# A minibinder and its interface with a DUF6204 protein

The starting design was an 86-residue minibinder set against strands, loops and short helical stretches of a DUF6204 family protein from Actinomycetes. All structures and binding effects here were computed, and none was measured.

Target sequence: MSDRTYRVIVRGVFADLDEARRADLLATADRHDILDAAFTDEGTLVYDRALRTFSFRCVVRQPGDGDERTAVGHACDRAAATLAGRGVGHGPLRGSATSLDDMKIRRPRR

Starting binder sequence: SVATARIETEDGTIYSLRAERRGDDYVVTLSSSRSKKSLELVYRGSDPRYRKASVLEIVHLALEDLDLRFRGGAIPIKSITIRELQ

Predicted structure:
């Protein structure tokens, strides 16, 4: 019995952004484009320059008896920690497992 | 045939999505006005879910898989325009 890998998208809305936080998010926005929306262990934050909504894409590995609900919870915790590390406020987080497990994604070559 | 989607976000970025058949597969390419990068998705024709899909159905599936939708999606979207080409 092997571990299960869950690909989780966490969604939320930015909240209470002061001028410094807005400037920081805008300065790095090109690195958080949907074209870079990989699922990673640490999680990939995606947003655009409107600074309204964001998503966070991560991979959660669990023992084969782990369930989707637990994986989603872990992903939400990672999203919150990532935003907290940048001092970025947010509203409630909502996560779900993605159907991307049912298709093949090929990232552009460099 | 080929289908495209033009996605305009509230911040003014334009994403172009192009779906076309390549052999038995559908290949979808996403690009933007702000970057030279692109993202490619492949929908294998051997998969029963895609075998009989039209190119327009593949565009809608790709938009869903990329979380590019008017409400609750990854980024705020102003408009999406979909066209099928001969």
């Amino acid at each position: 019995m092997s571990d299960r890998t869950y690909r989780v998208i966490v969604r939320g809305v930015f909240a209470d952004l002061d001028e410094a936080r807005r400037a920081d998010l805008l300065a790095t926005a090109d690195r958080h484009d949907i074209l870079d929306a990989a699922f990673t262990d640490e999680g990939t934050l995606v947003y655009d320059r409107a600074l309204r909504t964001f998503s966070f894409r991560c991979v959660v590995r669990q023992p084969g008896d782990g369930d989707e609900r637990t994986a989603v919870g872990h992903a939400c915790d990672r999203a919150a920690a990532t935003l907290a590390g940048r001092g970025v406020g947010h509203g409630p987080l909502r996560g779900s497992a993605t159907s991307l497990d049912d298709m093949k994604i090929r990232r552009p070559r460099r | 045939s080929v289908a495209t989607a033009r996605i305009e976000t509230e911040d003014g970025t334009i994403y172009s999505l192009r779906a076309e058949r390549r052999g038995d597969d559908y290949v979808v390419t996403l690009s933007s006005s702000r970057s030279k990068k692109s993202l490619e998705l492949v929908y294998r024709g051997s998969d029963p879910r895609y075998r009989k899909a039209s190119v327009l159905e593949i565009v809608h599936l790709a938009l869903e898989d990329l979380d590019l939708r008017f409400r609750g999606g990854a980024i705020p979207i102003k408009s999406i325009t979909i066209r099928e080409l001969q």

The binder's Tyr15, Leu30 and Leu68 covered a hydrophobic pair on the target, Ile34 and Leu35. Binder Asp67 formed a salt bridge with target Arg11, and the loop after it ran past target Tyr47, Asp48, Arg52 and Thr53. Each step made one replacement in the parent sequence, meaning the best design up to that point.

## The loop after the helix and the side facing the target's tail

The A74P variant was dropped, as it was predicted to bind worse than the parent sequence. The backbone of binder Ala74, in the loop, had hydrogen-bonded to target Thr53. Proline lacks an amide hydrogen and restricts the backbone, which may have cost that bond, though the variant could not be placed reliably.

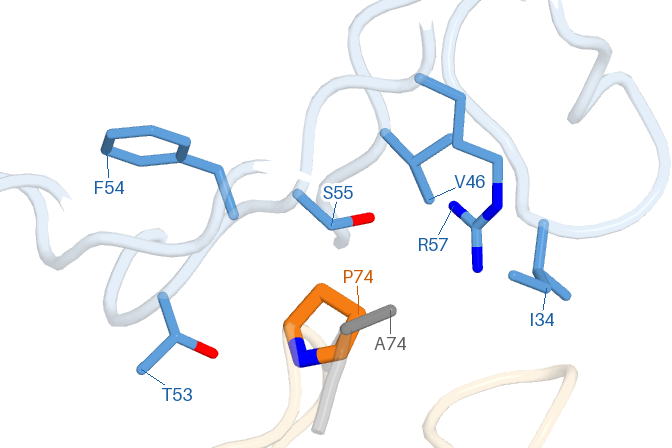
A74P near target Val46, Thr53, Phe54 and Ser55, with the old side chain gray, the new one orange and target residues blue. Here and below, any dashes link polar atoms that lie close in one sampled model; the text goes by what most predictions agree on, which may be fewer bonds.

After S38T, predicted affinity stayed about level with the parent sequence. Binder loop residue Ser38 had only grazed target Pro108 and Arg109. Threonine made a backbone-to-backbone hydrogen bond with that arginine, to no evident benefit, and was not kept.

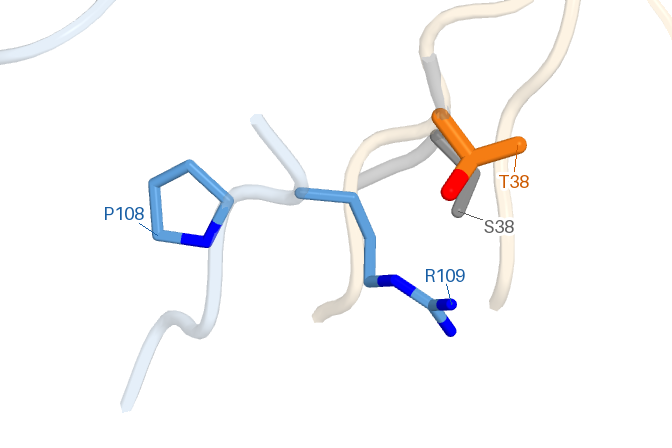
S38T beside target Pro108 and Arg109.

The modelled interface of R44H was about as good as that of the parent sequence. Histidine, on the binder's fourth strand, removed a positive charge near target Lys104 but found no lasting contact. The repulsion was probably minor, and arginine stayed.

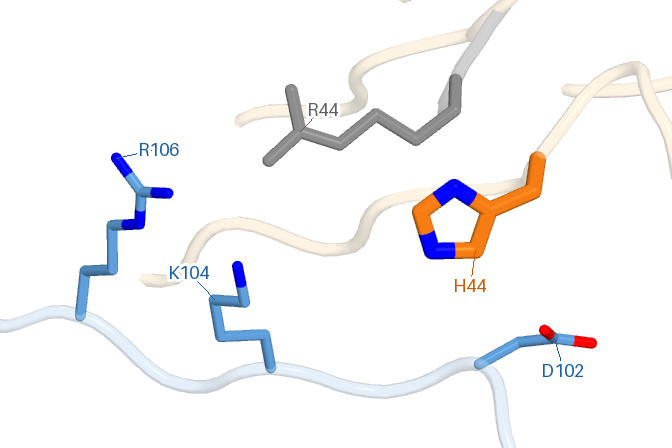
R44H with target Asp102, Lys104 and Arg106.

D67R weakened predicted binding. Binder Asp67 had rested against target Arg11 and paired with its charge. The variant had no dependable placement, but two arginines facing each other would plausibly turn attraction into repulsion.

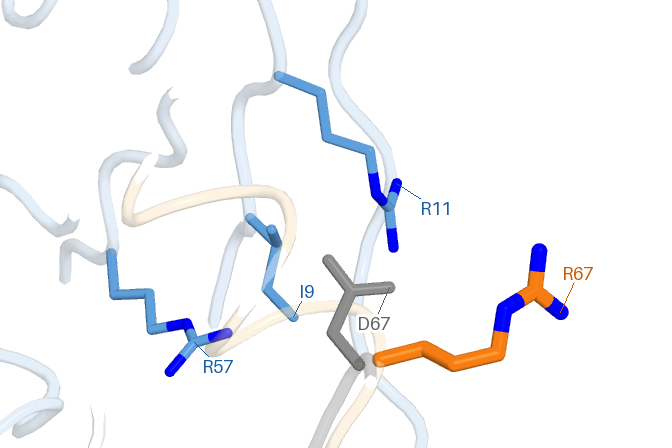
D67R laid onto the parent's pose, near target Ile9, Arg11 and Arg57.

The S38L variant was discarded, with far worse predicted binding. Serine's light touch on target Pro108 and Arg109 gave way to an uncertain complex. Since threonine had been tolerated, this binder loop may accept a small polar side chain but not a larger, greasy one.

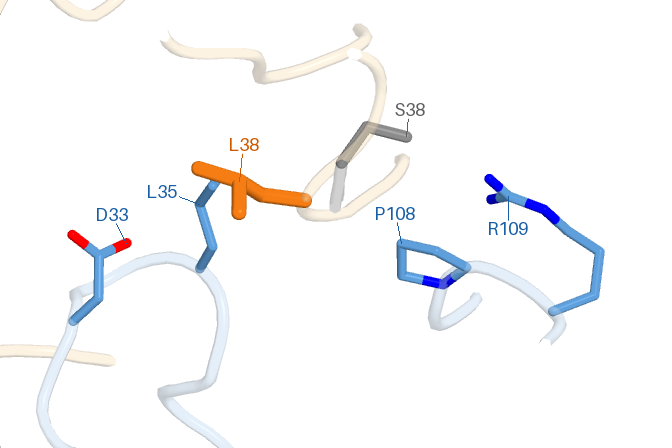
S38L overlaid on the parent's pose, with target Leu35, Pro108 and Arg109.

After L41F, the binder was expected to lose affinity. Its Leu41, on the fourth strand, had held no persistent target contact, and the phenylalanine variant found no clear placement. The contacts did not explain this loss.

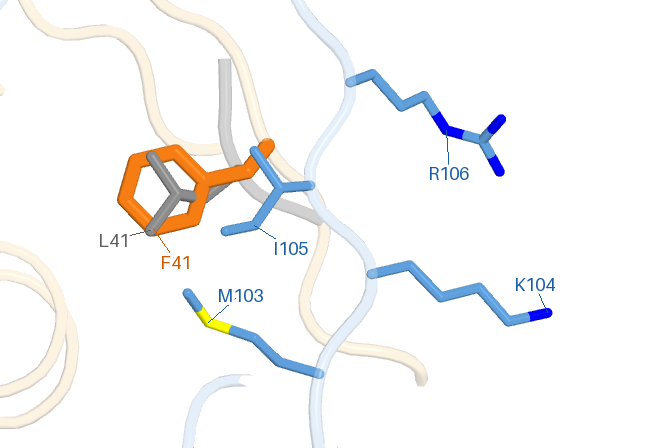
L41F laid onto the parent's pose, beside target Met103 through Arg106.

The computed interface of D67I was far worse than that of the parent sequence. Isoleucine cannot reproduce aspartate's salt bridge to target Arg11, and no trustworthy pose emerged. As with arginine here, losing the negative charge was a likely cause.

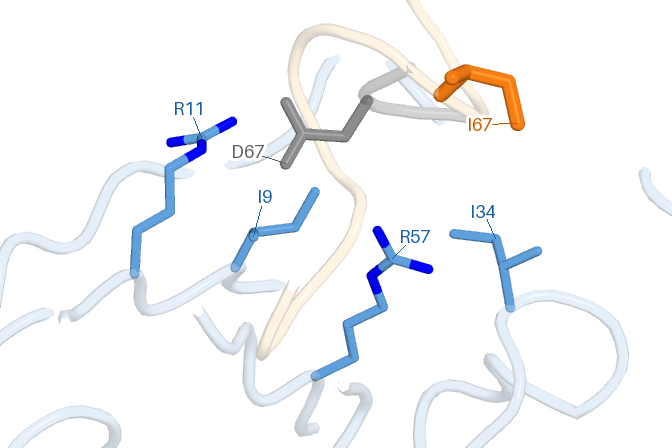
D67I overlaid on the parent's pose, with target Ile9, Arg11 and Arg57.

E40V reduced predicted binding. Binder Glu40, on the fourth strand, had only brushed target Ile105 and Arg106, and the valine variant's position was unresolved. Valine usually suits strands, so neither that tendency nor the contacts accounted for the result.

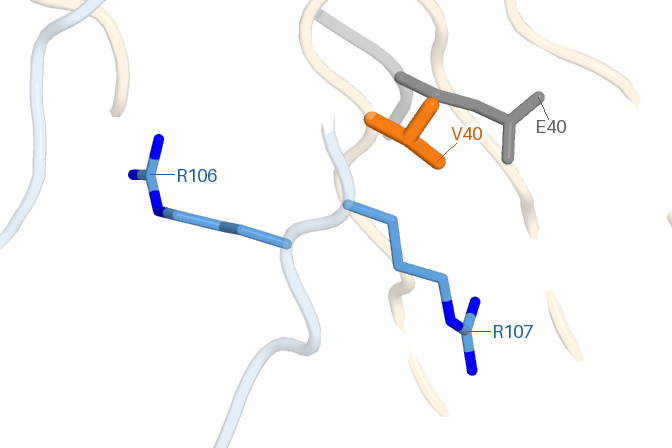
E40V near target Arg106 and Arg107.

The E40R variant brought no clear predicted gain or loss and was set aside. Arginine made a backbone-to-backbone hydrogen bond with target Lys104 and lay against target Arg106 despite their like charges. Binder Leu39 gained contact with target Leu35, while binder Pro76 left target Arg52. Taken with valine, this suggested that position 40 preferred a long polar side chain of either charge.

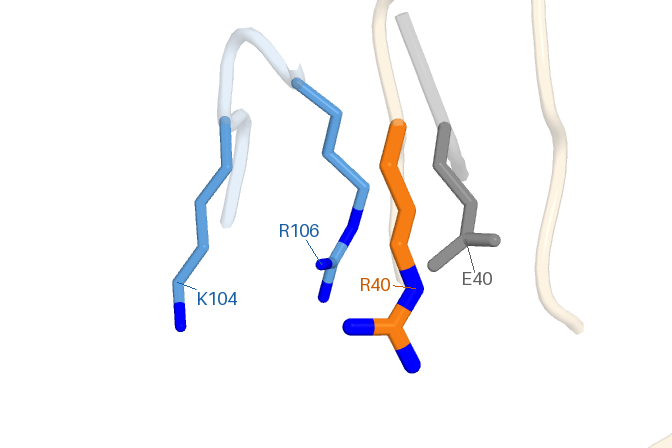
E40R with target Lys104 and Arg106.

After R49P, modelled affinity roughly matched that of the parent sequence, which was retained. The binder's loop residue Arg49 had touched target Asp102, making a salt bridge and a hydrogen bond to its backbone. Proline kept none of this, so that pairing apparently contributed little.

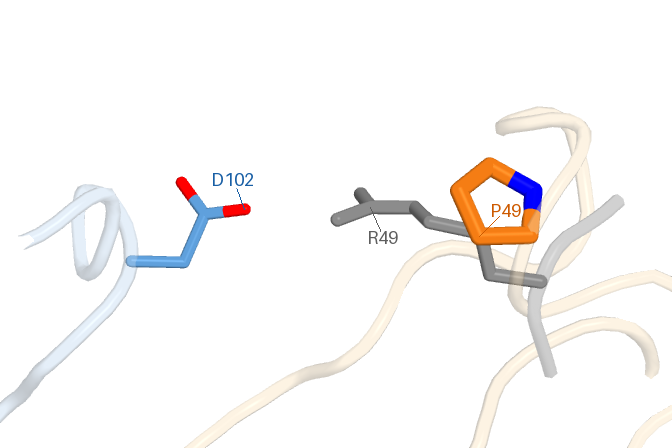
Binder R49P near target Asp102.

## Around the target's Ile34, Leu35 and Asp48

The predicted interface of L30Y was far poorer than that of the parent sequence. Binder Leu30, on the third strand, had nestled against target Leu35. The variant could not be positioned with confidence; tyrosine's ring and hydroxyl may have been too bulky or polar for this leucine pairing.

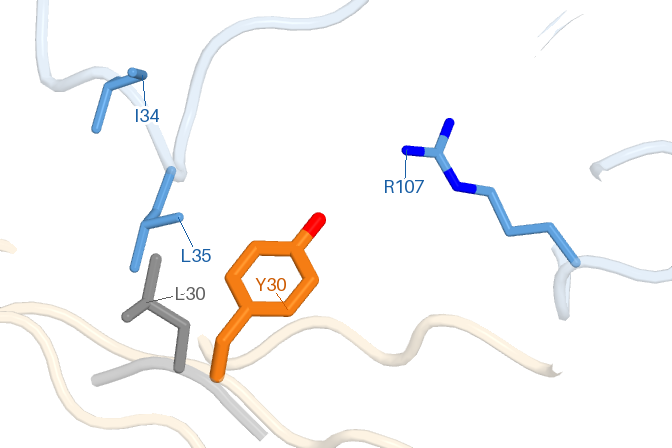
L30Y with target Ile34, Leu35 and Arg107.

P76S strengthened predicted binding and entered the parent sequence. Binder Pro76 had leaned on target Arg52, whereas Ser76 made a backbone hydrogen bond to target Asp48. Binder Ala74 now settled against target Val46, Phe54 and Ser55, although binder Asp11 and Ile75 lost their packing with target Asp48 and Tyr47, respectively. Removing proline frees an amide hydrogen and loosens the backbone, which probably let the loop fit more closely.

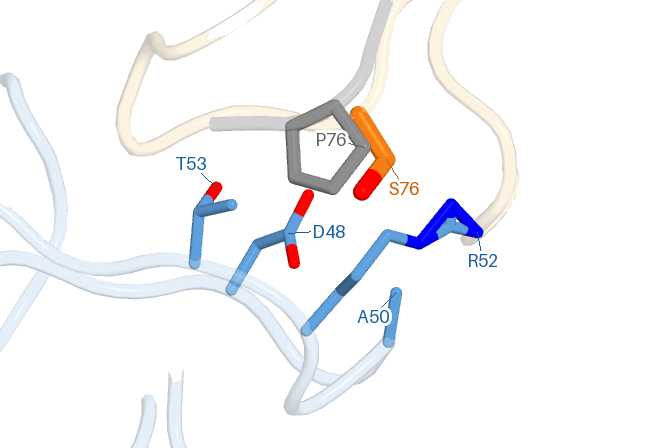
P76S among target Asp48, Ala50, Arg52 and Thr53.

The I75W variant was dropped for weaker predicted binding. In the new parent sequence, binder Ile75 touched target Ile34. Tryptophan kept that contact, reached target Val46 and Asp48, and made a backbone hydrogen bond to target Thr53; binder Leu66 also met target Ile34. However, binder Ala74 lost target Val46, so the large ring may have displaced a better-fitting neighbour.

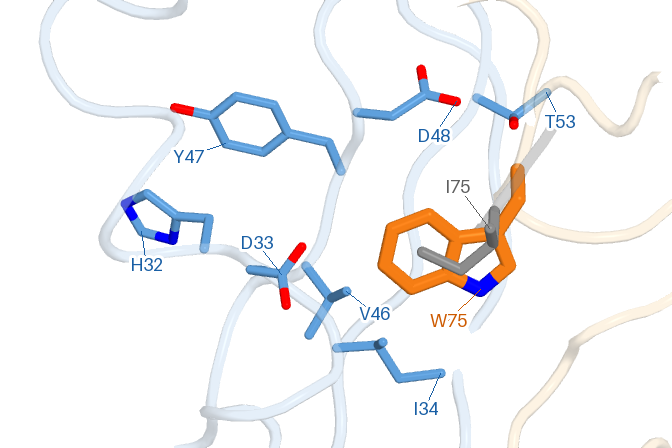
I75W with target Ile34, Val46, Asp48 and Thr53.

After L39K, the binder showed a large gain in predicted affinity, and the replacement was carried forward with P76S. On the binder's fourth strand, Leu39 had lain against target Met103, Lys104 and Ile105. Lysine instead rested on target Leu35 and hydrogen-bonded to the backbone of target Ala37. The binder shifted, bringing its Ser32 onto target Leu35 and its Asp67 onto target Ile9, while its Ile75 left target Ile34. Lysine probably suited the site because its hydrocarbon stem can cover a leucine while its amine reaches a backbone carbonyl.

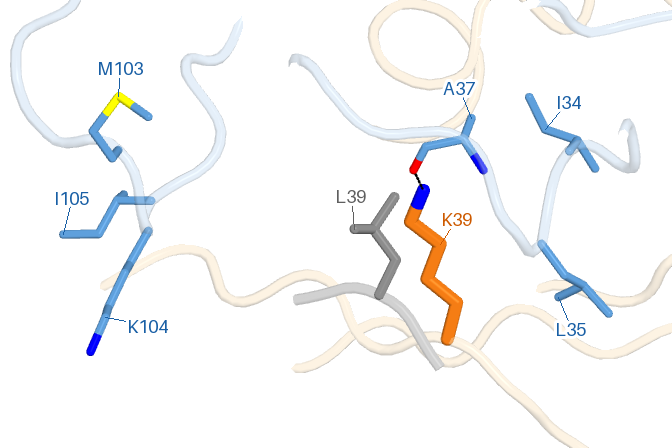
L39K with target Leu35, Ala37 and Met103 through Ile105.

## The binder's loops and the target's arginines

The modelled interface of D67R, tried again in this parent sequence, was far worse. Arginine still touched target Ile9 and Arg11 and added a hydrogen bond to target Ser96, but like charges replaced the salt bridge. The binder moved, and its Ala74 lost target Val46, Phe54 and Ser55, suggesting that the disruption spread along the loop.

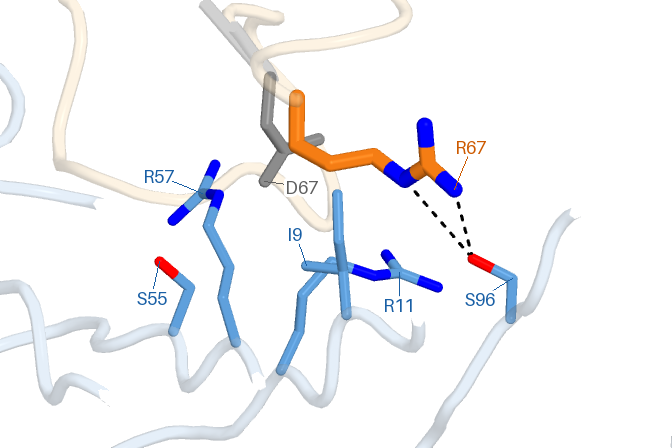
D67R with target Ile9, Arg11, Ser55 and Ser96.

F70R weakened computed binding. Neither side chain at this binder loop position held a steady contact with the target. The pose changed nonetheless: binder Tyr43 and Asp65 met target Leu100, and binder Asp11 lost its hydrogen bond to the backbone of target Arg49. Phenylalanine may have helped indirectly, by shaping the loop.

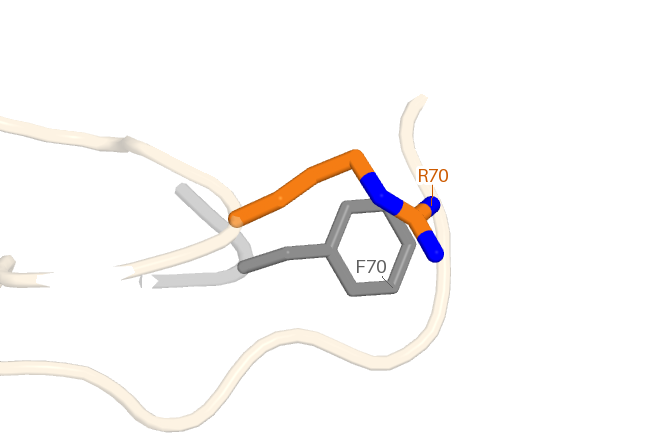
F70R, with no target residue close enough to be drawn.

The E10H variant was predicted to bind about equally well and was not adopted. Binder loop residue Glu10 had formed a salt bridge with target Arg52, while histidine had no stable partner in a shifted pose. That bridge appeared dispensable.

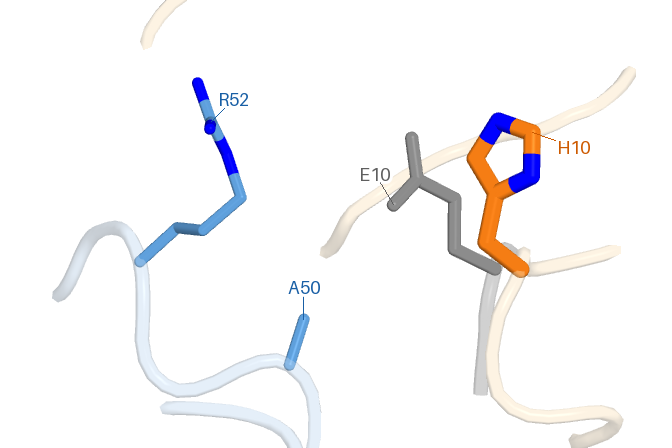
E10H near target Ala50 and Arg52.

After D67N, predicted affinity fell sharply. Asparagine still touched target Arg11 but lost the salt bridge and the contact with target Ile9. As the binder moved, its Ala74 left target Val46 and its Arg34 gained a salt bridge with target Asp30. Asparagine is close to aspartate in shape but neutral, making this the clearest sign that position 67 needed its charge.

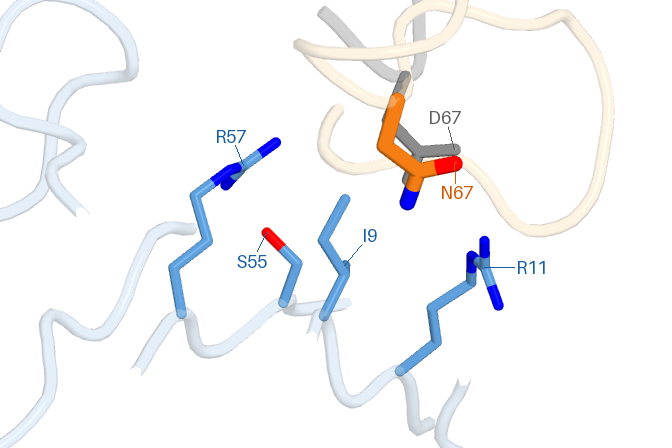
D67N with target Ile9, Arg11, Ser55 and Arg57.

The predicted interface of D11N was worse than that of the parent sequence. Binder loop residue Asp11 had rested on target Arg49 and hydrogen-bonded to its backbone, despite the like charge of target Asp48 nearby. Asparagine held neither contact. In the altered pose, binder Glu10 lost target Arg52 and binder Asp67 lost target Ile9. New polar links from binder Arg34, Ser38 and Lys39 to target Asp30, Arg106 and Leu35, respectively, apparently did not compensate.

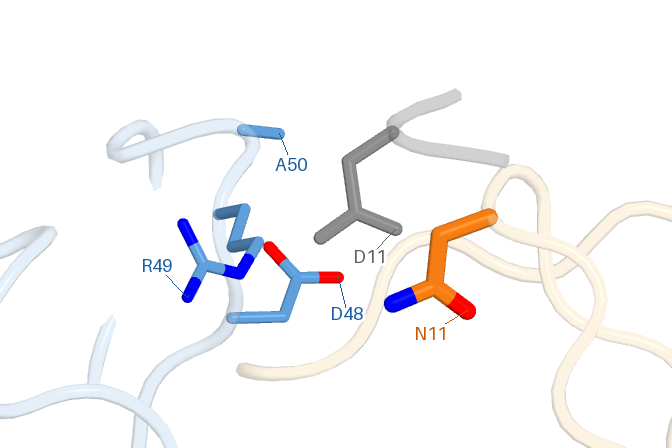
Binder D11N beside target Asp48, Arg49 and Ala50.

## The whole interface

The best design was P76S+L39K, predicted to bind far better than the starting design and modelled with a confident interface.

Final binder sequence: SVATARIETEDGTIYSLRAERRGDDYVVTLSSSRSKKSKELVYRGSDPRYRKASVLEIVHLALEDLDLRFRGGAISIKSITIRELQ

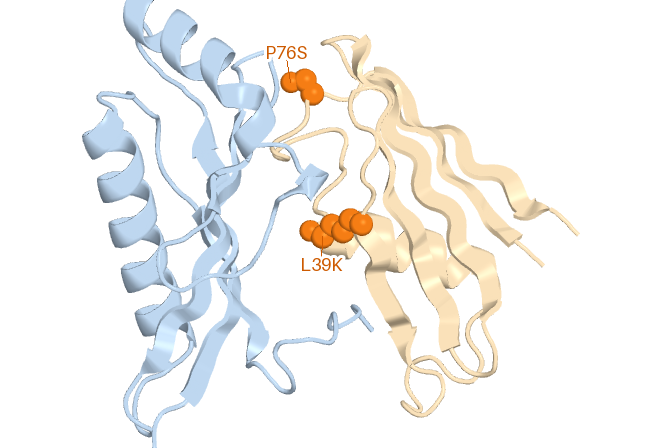
The final complex, with the target pale blue, the binder pale orange and the P76S+L39K side chains as orange spheres.

The predictions favored a negative charge at binder position 67, facing target Arg11, and an aspartate at binder position 11, against target Arg49. Around target Ile34 and Leu35, the preferred binder offered Tyr15, Ser32, an aliphatic Leu30 and the long, amine-tipped Lys39. In the binder's loop after the helix, they favored a small Ala74 against target Val46, Phe54 and Ser55, with Ser76 free to make a backbone hydrogen bond to target Asp48.

On the binder, the predictions disfavored proline at 74 or 76, larger side chains such as those tried at 30, 41 and 75, leucine at 38, valine at 40 and arginine in place of Phe70. Salt bridges were unequal: those from binder Glu10 and Arg49 could be lost with little predicted effect, whereas every replacement tried at Asp67 weakened predicted binding.